Target, a glyoxalase from Amycolatopsis: MTILKTYARLWADDLDGTLPVLRELTGEEPHLRLAFERVELGAIGDFLVIAGPAAERAKYAHASATVLVDDLDEAEATLEASGATITTAKTAGPTGRFLYARHAGGAEAEYVEWTPDLVRRILG

Starting nanobody (VHH), numbered sequentially along the chain: QVQLVESGGGLVQTGDSLRLSCAASGRTDDLYGMGWFRQAPGKERELVAAIIWPSGRTYYADFAKGRFTISRDNAKNMLYLRMSSLKPEDTAVYYCAAGELFLNVYDSEDYDYWGQGTQVTVSS

Folding the sequences together gives this model.
């Protein structure tokens, strides 16, 4: 199992209002945009922006990071063996499969396995 | 599960204006964006304009800036393209397109649903 990319999460009112400063800071263009439930998601550099009404984006504030892995089943096994708690079981999402885990000490992160096509198109 | 039907094409003269319409039906709730593409004989399909459904943010090809305006009516699931100052070079089949997840709004591969196209012919 390999971590392909780690995103720091940012929460915002508006995705298009946030992207200009991130373009300037990273020197990059966004590489993924979509809607999910009542929020917009935008990935740029090492940031994942979660944008929308305060009550909606607050649902995602429990996790500080999104970690992209090449094998979510193997990631889950490693997390459980290390003493982490799976707080959201593996399920389908718009980019592939995901889970949430809370580590010892309280930090929580999302772990995501993208579809092979999305990995190829974004990461080469 | 999303159907797109274009209308409003036709034969016009250089300098004329024309308005294209696109009716979207079916499962439209998951759409993140819609756009207009065009394809002239012997050329590749290219973006004319796109609109992000949640925010209303618009994107334009360089040739369209200042002459074309994309707009939407979310209540009616309608997409519009107002074209003004038309030139013979604008002669093409114009396609309505929609997608759920975008790596690049300018890339036709990110659009999952396509209409059948409407011919626009601009005579000199």
């Amino acid at each position: 199992m390999t971590i392909l990319k780690t995103y720091a999460r940012l929460w915002a009112d508006d995705l298009d209002g946030t992207l200009p400063v991130l373009r300037e800071l990273t020197g990059e263009e966004p590489h993924l945009r979509l809607a999910f439930e009542r929020v917009e998601l935008g990935a740029i550099g090492d940031f994942l922006v979660i944008a929308g009404p305060a009550a909606e984006r607050a649902k995602y504030a429990h996790a500080s990071a999104t970690v992209l892995v090449d094998d979510l089943d193997e990631a889950e096994a490693t997390l459980e063996a290390s003493g982490a708690t799976i707080t959201t079981a593996k399920t389908a999402g718009p980019t592939g499969r995901f889970l949430y885990a809370r580590h010892a000490g309280g930090a929580e992160a999302e772990y995501v396995e993208w579809t092979p096509d999305l990995v190829r198109r974004i990461l080469g | 599960q999303v159907q797109l039907v274009e209308s409003g094409g036709g034969l016009v003269q250089t300098g004329d204006s024309l308005r294209l319409s696109c009716a979207a039906s079916g499962r439209t709730d998951d759409l993140y964006g819609m756009g207009w593409f065009r394809q002239a004989p012997g050329k590749e399909r290219e973006l004319v304009a796109a609109i992000i459904w949640p925010s209303g943010r618009t994107y334009y090809a360089d040739f369209a800036k200042g002459r074309f305006t994309i707009s939407r009516d979310n209540a009616k699931n309608m997409l519009y393209l107002r074209m003004s100052s038309l030139k013979p070079e604008d002669t093409a089949v114009y396609y309505c397109a929609a997608g759920e997840l975008f790596l690049n709004v300018y890339d036709s591969e990110d659009y999952d649903y396509w209409g059948q196209g409407t011919q626009v012919t601009v005579s000199s």

All structures and effects on binding described here were computed, and none was measured by experiment.

## Trial 1: Y32->R

Binder Y32, in CDR1, hydrogen-bonded to target R33 and E40 and lay against both, as well as L34 and A35. With Y32->R, predicted affinity fell far below that of the starting design, which remained the current lead. The variant could not be placed reliably on the target. Arginine probably lost the fit of the aromatic ring while bringing a positive charge close to target R33.

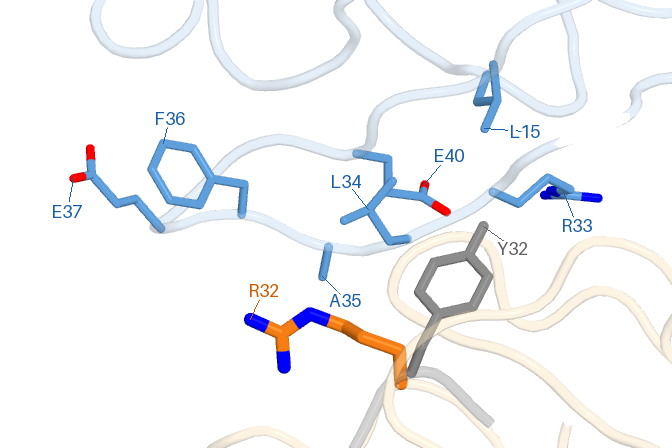
Y32->R laid onto the earlier pose near target R33, L34, A35 and E40, with the old side chain gray, the new one orange and target residues blue. Only one of the repeated predictions is pictured each time, with dashes for its possible hydrogen bonds; a bond that most other predictions lack is treated as absent in the text.

## Trial 2: D110->A

Binder D110, in CDR3, formed a salt bridge with the target's helical R121. The computed outcome of D110->A was strongly negative for binding, and the substitution was dropped. No dependable model of the complex emerged. Alanine cannot pair with arginine, so the salt bridge may have helped to anchor CDR3.

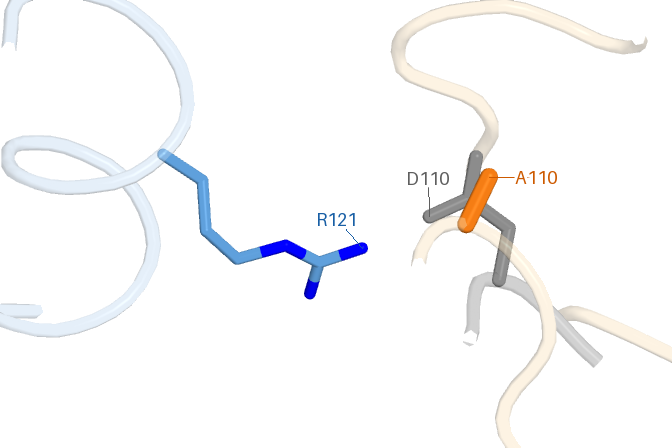
D110->A beside target R121.

## Trial 3: E100->K

Binder E100, in CDR3, only grazed target L34 and A35. The predicted effect of E100->K was to improve binding, and the variant became the current lead. The lysine was just as peripheral, but binder D107 gained a salt bridge with target R121. Direct contacts at position 100 did not explain the gain, and the charge reversal may have acted indirectly on the loop.

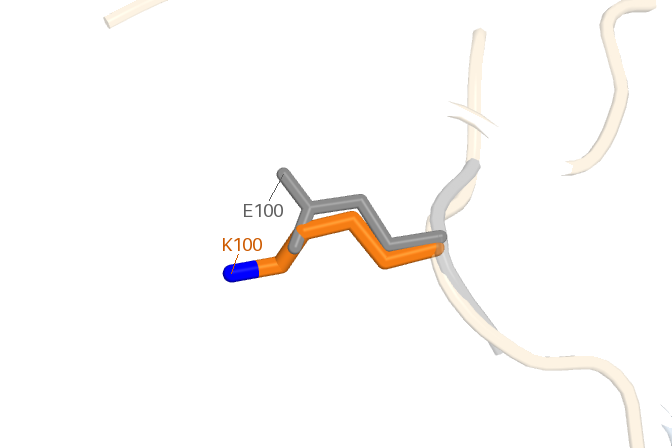
E100->K, with no target residue close enough to be drawn.

## Trial 4: F102->L

Binder F102, in CDR3, made a main-chain hydrogen bond to the backbone of target R33, which lies in a strand. The affinity of the F102->L variant was predicted to sink far below that of the current lead, and it was set aside. Its position on the target was too uncertain to assign contacts. Leucine can make the same backbone bond, so the known contact did not account for the loss.

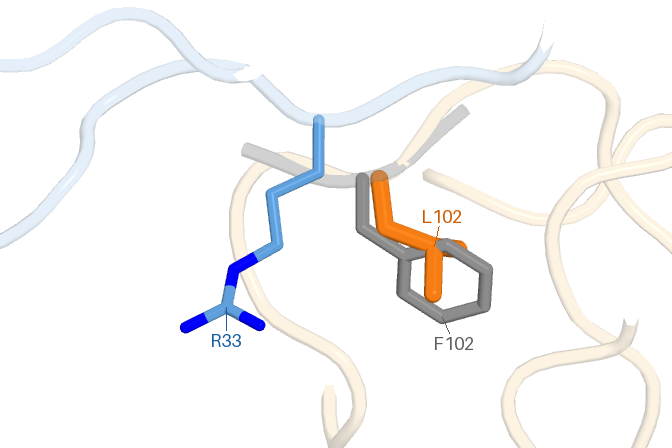
F102->L beside target R33.

## Trial 5: I52->T and R57->S

In CDR2, binder I52 made slight contact with target R33 and E40. Binder R57 formed a salt bridge with target D16 but also sat near the positive charges of target R23 and R33. The variant carrying I52->T and R57->S was predicted to bind better and became the current lead.

S57 hydrogen-bonded to target D16, while T52 remained marginal. Binder S55 switched its hydrogen bond from target D16 to E40, binder L101 lost contact with target L34, and the D107 salt bridge disappeared. Serine plausibly kept a link to D16 without the repulsion that arginine faced, although neither substitution was tested alone.

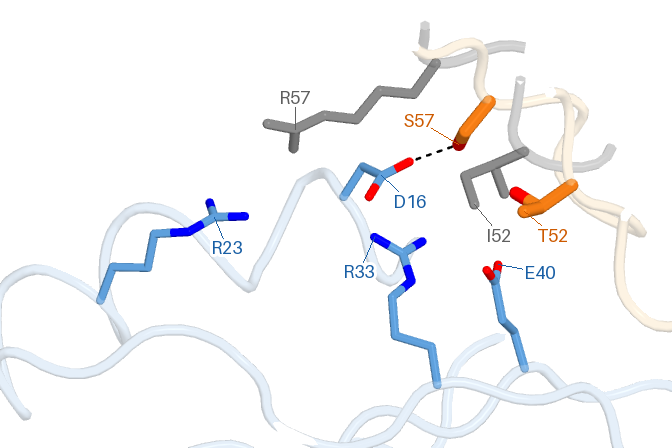
R57->S and I52->T with target D16, R23, R33 and E40.

## Trial 6: W53->R

Binder W53, in CDR2, brushed target A35. In the W53->R mutant, modelled binding was enhanced, and the substitution was carried forward. The arginine lay lightly against target A35, E37 and E40. Binder Y59 settled against target R33, while binder Y32 lost its hydrogen bond to that residue. A positive charge probably suited the nearby glutamates, even without a salt bridge.

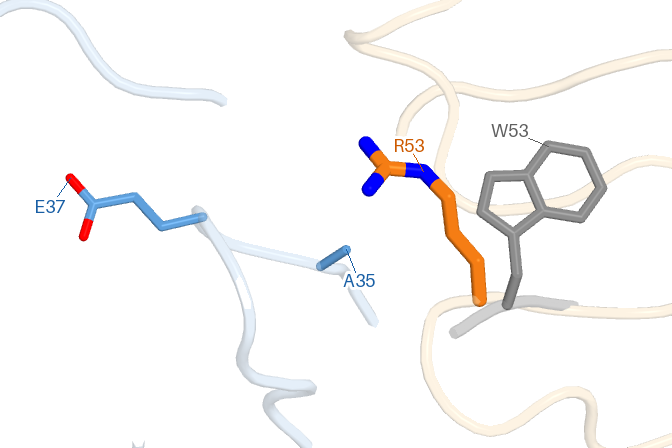
W53->R near target A35 and E37.

## Trial 7: P54->L and F102->L

Binder P54, in CDR2, rested against target V39 and E40, and binder F102 had its backbone bond to target R33. With P54->L and F102->L together, predicted affinity rose above that of the current lead, and both were kept.

L54 extended the contact to target R38, and L102 retained the backbone bond. Binder T52 and the backbone of S55 gained hydrogen bonds to target E40, while binder Y32 lost its own. Binder L101 regained contact with target L34. Replacing the rigid proline may have let CDR2 close around E40, but the credit could not be divided. F102->L had fared very poorly in trial 4, so its effect apparently depended on the surrounding sequence.

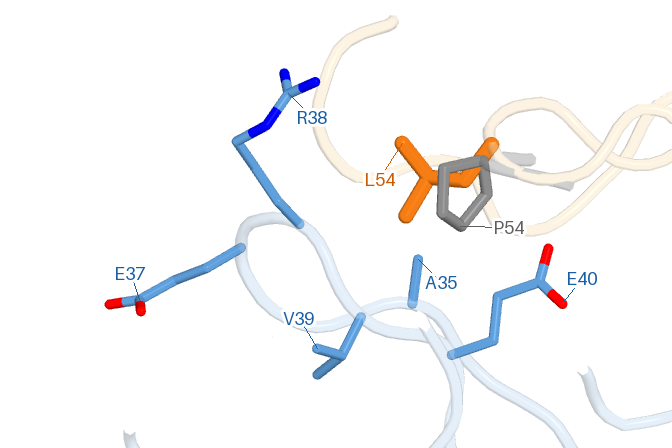
P54->L with target A35, E37, R38, V39 and E40.

## Trial 8: L31->I and L103->Y

Binder L31, in CDR1, had only a glancing contact with target A35, whereas binder L103, in CDR3, sat against target H31, R121 and I122. The computed outcome of L31->I with L103->Y was negative for binding, and the current lead was retained. I31 stayed peripheral, and Y103 additionally reached target L32 and L118. The larger ring may have crowded this site, although the pair did not isolate its effect.

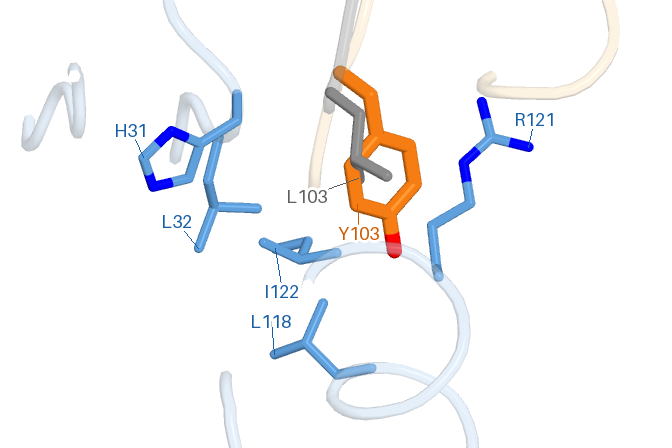
L103->Y among target H31, L32, L118, R121 and I122.

## Trial 9: Y32->F and L103->Y

Binder Y32 now lay against target R33, L34, A35 and E40 without hydrogen bonding, and binder L103 touched target H31, R121 and I122. The predicted effect of Y32->F with L103->Y was to reduce binding sharply, and neither was kept. F32 added contact with target L15, while Y103 reached target L32 and L118 but left H31. Binder Y59 lost its hydrogen bond to target R33. The tyrosine at 103, shared with trial 8, was a likely cause.

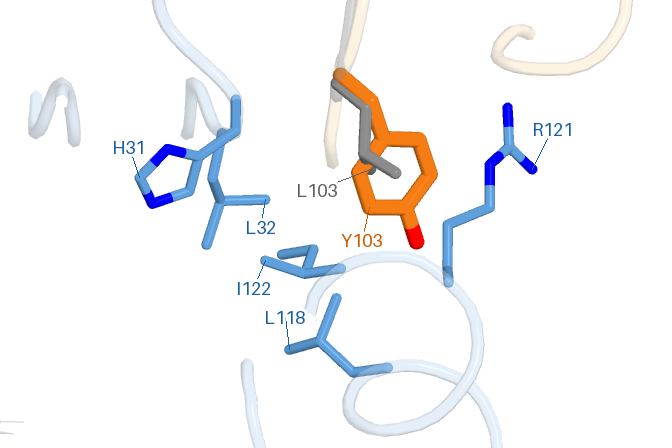
L103->Y with target H31, L32, L118, R121 and I122.

## Trial 10: L103->Y

Binder L103, between target H31 and the helix bearing R121 and I122, was next replaced alone. The affinity of the L103->Y variant was predicted to fall far below that of the current lead, which stood. Tyrosine kept the leucine's partners and added target L32 and L118. The substitution was thus unfavorable by itself despite its broader contact, perhaps because the ring fitted poorly between strand and helix.

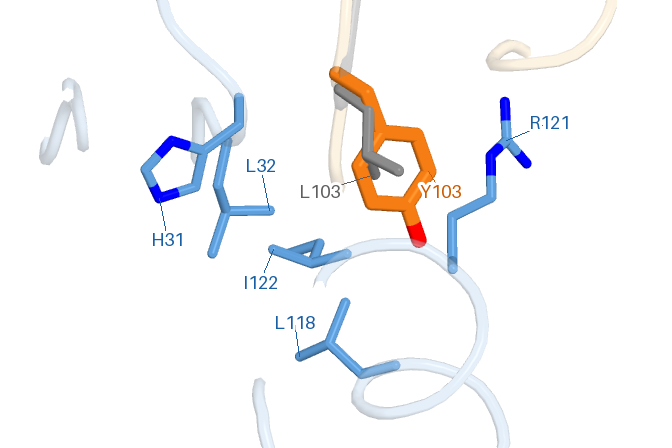
L103->Y beside target H31, L32, L118, R121 and I122.

## Trial 11: L101->I and L103->Y

In CDR3, binder L101 contacted target L32 and L34, and binder L103 contacted target H31, R121 and I122. The variant carrying L101->I and L103->Y was predicted to bind much worse and was discarded. I101 kept target L32 but lost L34, and Y103 again spread to target L32 and L118. The tyrosine alone had produced a large loss, so the isoleucine was not necessarily at fault.

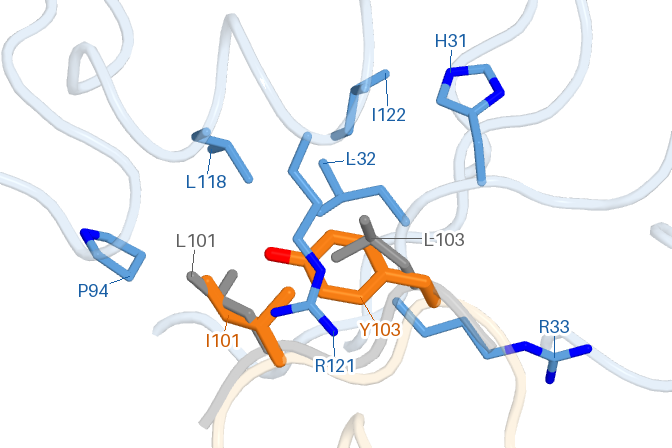
L103->Y and L101->I with target H31, L32, R33, P94, L118, R121 and I122.

## Trial 12: L101->I and N104->G

Binder L101 lay against target L32 and L34, while binder N104, also in CDR3, had no persistent target contact. In the mutant with L101->I and N104->G, modelled binding was preserved at about the same level, and the current lead was unchanged. I101 shifted to target T95 and L118, and G104 likewise had no lasting partner. The new contacts may have compensated for the old ones, possibly aided by the flexibility of glycine.

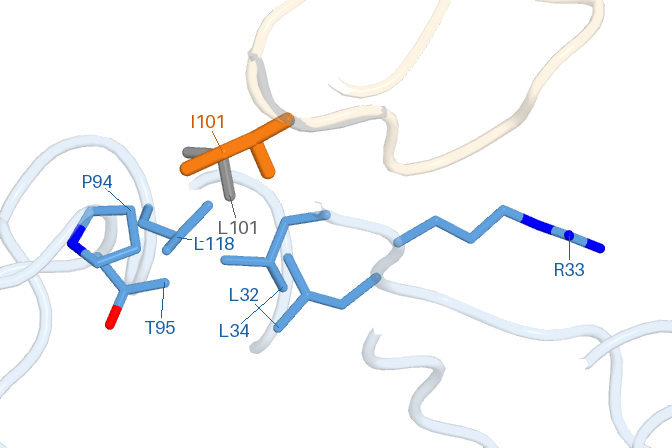
L101->I near target L32, L34, T95 and L118.

## Trial 13: Y59->F and L103->N

Binder Y59, in CDR2, hydrogen-bonded to target D16 and R33 and leaned against R33. Binder L103 touched target H31, R121 and I122. With Y59->F and L103->N, predicted affinity was neither appreciably raised nor lowered, and the pair was not adopted.

F59 stayed against target R33 but lacked the hydroxyl for hydrogen bonding. N103 bonded to the backbone of target H31 and still touched I122, and the backbone of binder L101 gained a hydrogen bond to target R121. Asparagine is close to leucine in size, which suggested that bulk mattered more than polarity at position 103.

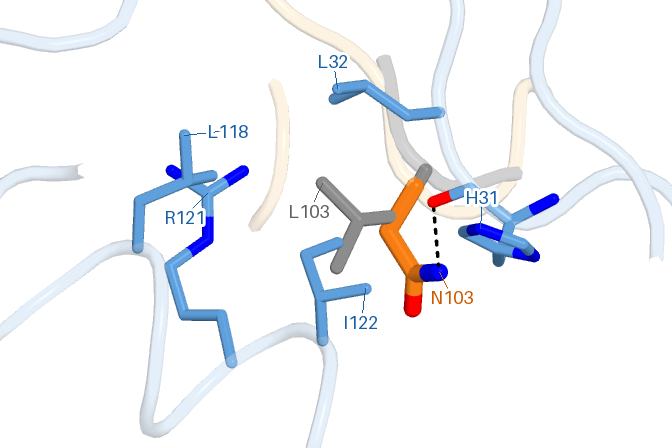
L103->N with target H31, L32, L118, R121 and I122.

## Trial 14: Y59->D

Binder Y59, with its hydrogen bonds to target D16 and R33, was then replaced alone. The computed outcome of Y59->D was essentially flat for binding, and the current lead was kept. The short aspartate made no sustained contact with the target. The tyrosine's interactions therefore seemed to contribute little overall, perhaps because water could satisfy the same polar groups.

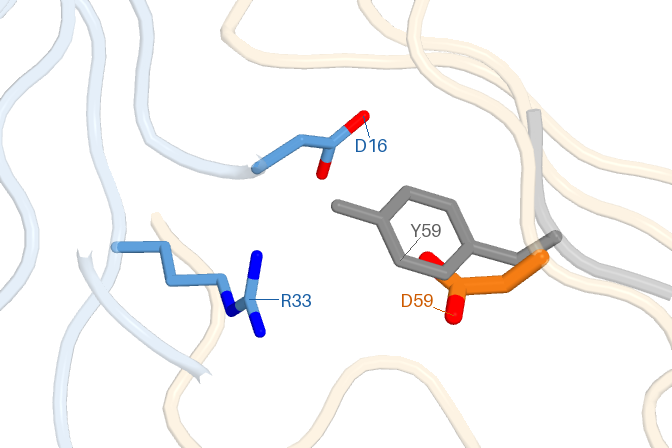
Y59->D near target D16 and R33.

## Trial 15: Y32->F

Binder Y32 covered target R33, L34, A35 and E40. Y32->F alone had almost no predicted effect on binding and was not carried forward. F32 kept those contacts and added target L15, while binder Y59 lost its hydrogen bond to target R33. The ring appeared to matter more than the hydroxyl, which also pointed to L103->Y as the main liability in trial 9.

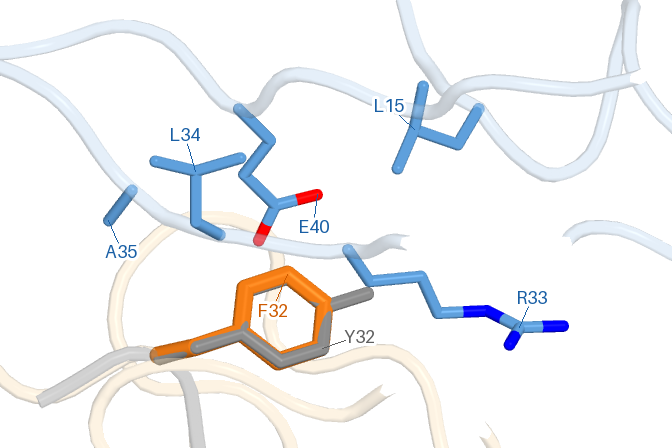
Y32->F with target L15, R33, L34, A35 and E40.

## Final design and target preferences

The best design overall came from trial 7 and carried I52->T, W53->R, P54->L, R57->S, E100->K and F102->L. Its interface was modelled with confidence, and it was predicted to bind far better than the starting nanobody.

Final sequence: QVQLVESGGGLVQTGDSLRLSCAASGRTDDLYGMGWFRQAPGKERELVAAITRLSGSTYYADFAKGRFTISRDNAKNMLYLRMSSLKPEDTAVYYCAAGKLLLNVYDSEDYDYWGQGTQVTVSS

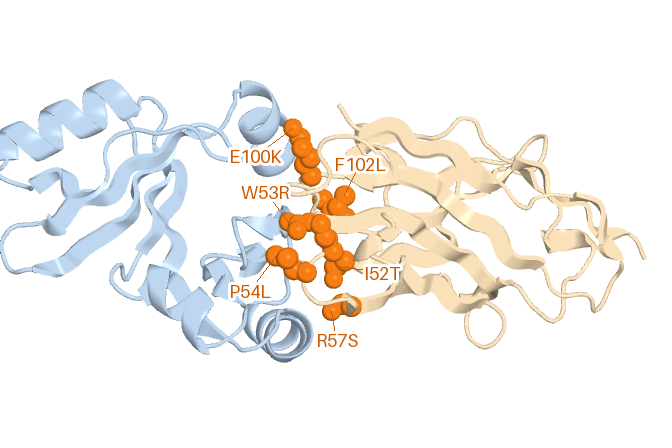
The final complex, with the target pale blue, the binder pale orange and side chains that differ from the start shown as orange spheres.

The predictions favored a binder built around the target strand from H31 to A35. This meant an aromatic ring at binder position 32, an aliphatic residue at 101, and a backbone bond from 102 to target R33, with binder V105 also lying against R33. At the neighboring helix, they favored an acidic residue at binder position 110 to pair with target R121, and a leucine-sized side chain at 103.

In CDR2, the favored combination placed small hydroxyl-bearing residues at 52 and 55 against target E40 and at 57 against target D16, with leucine at 54 beside target R38 and V39. Positive charges were preferred at the peripheral binder positions 53 and 100, whereas position 59 was tolerant.

The predictions argued against arginine at binder position 32, removal of the acid at 110 and tyrosine at 103, and more tentatively against arginine at 57, near the target's own arginines. Leucine at 102 was favored only in company with the remodelled CDR2.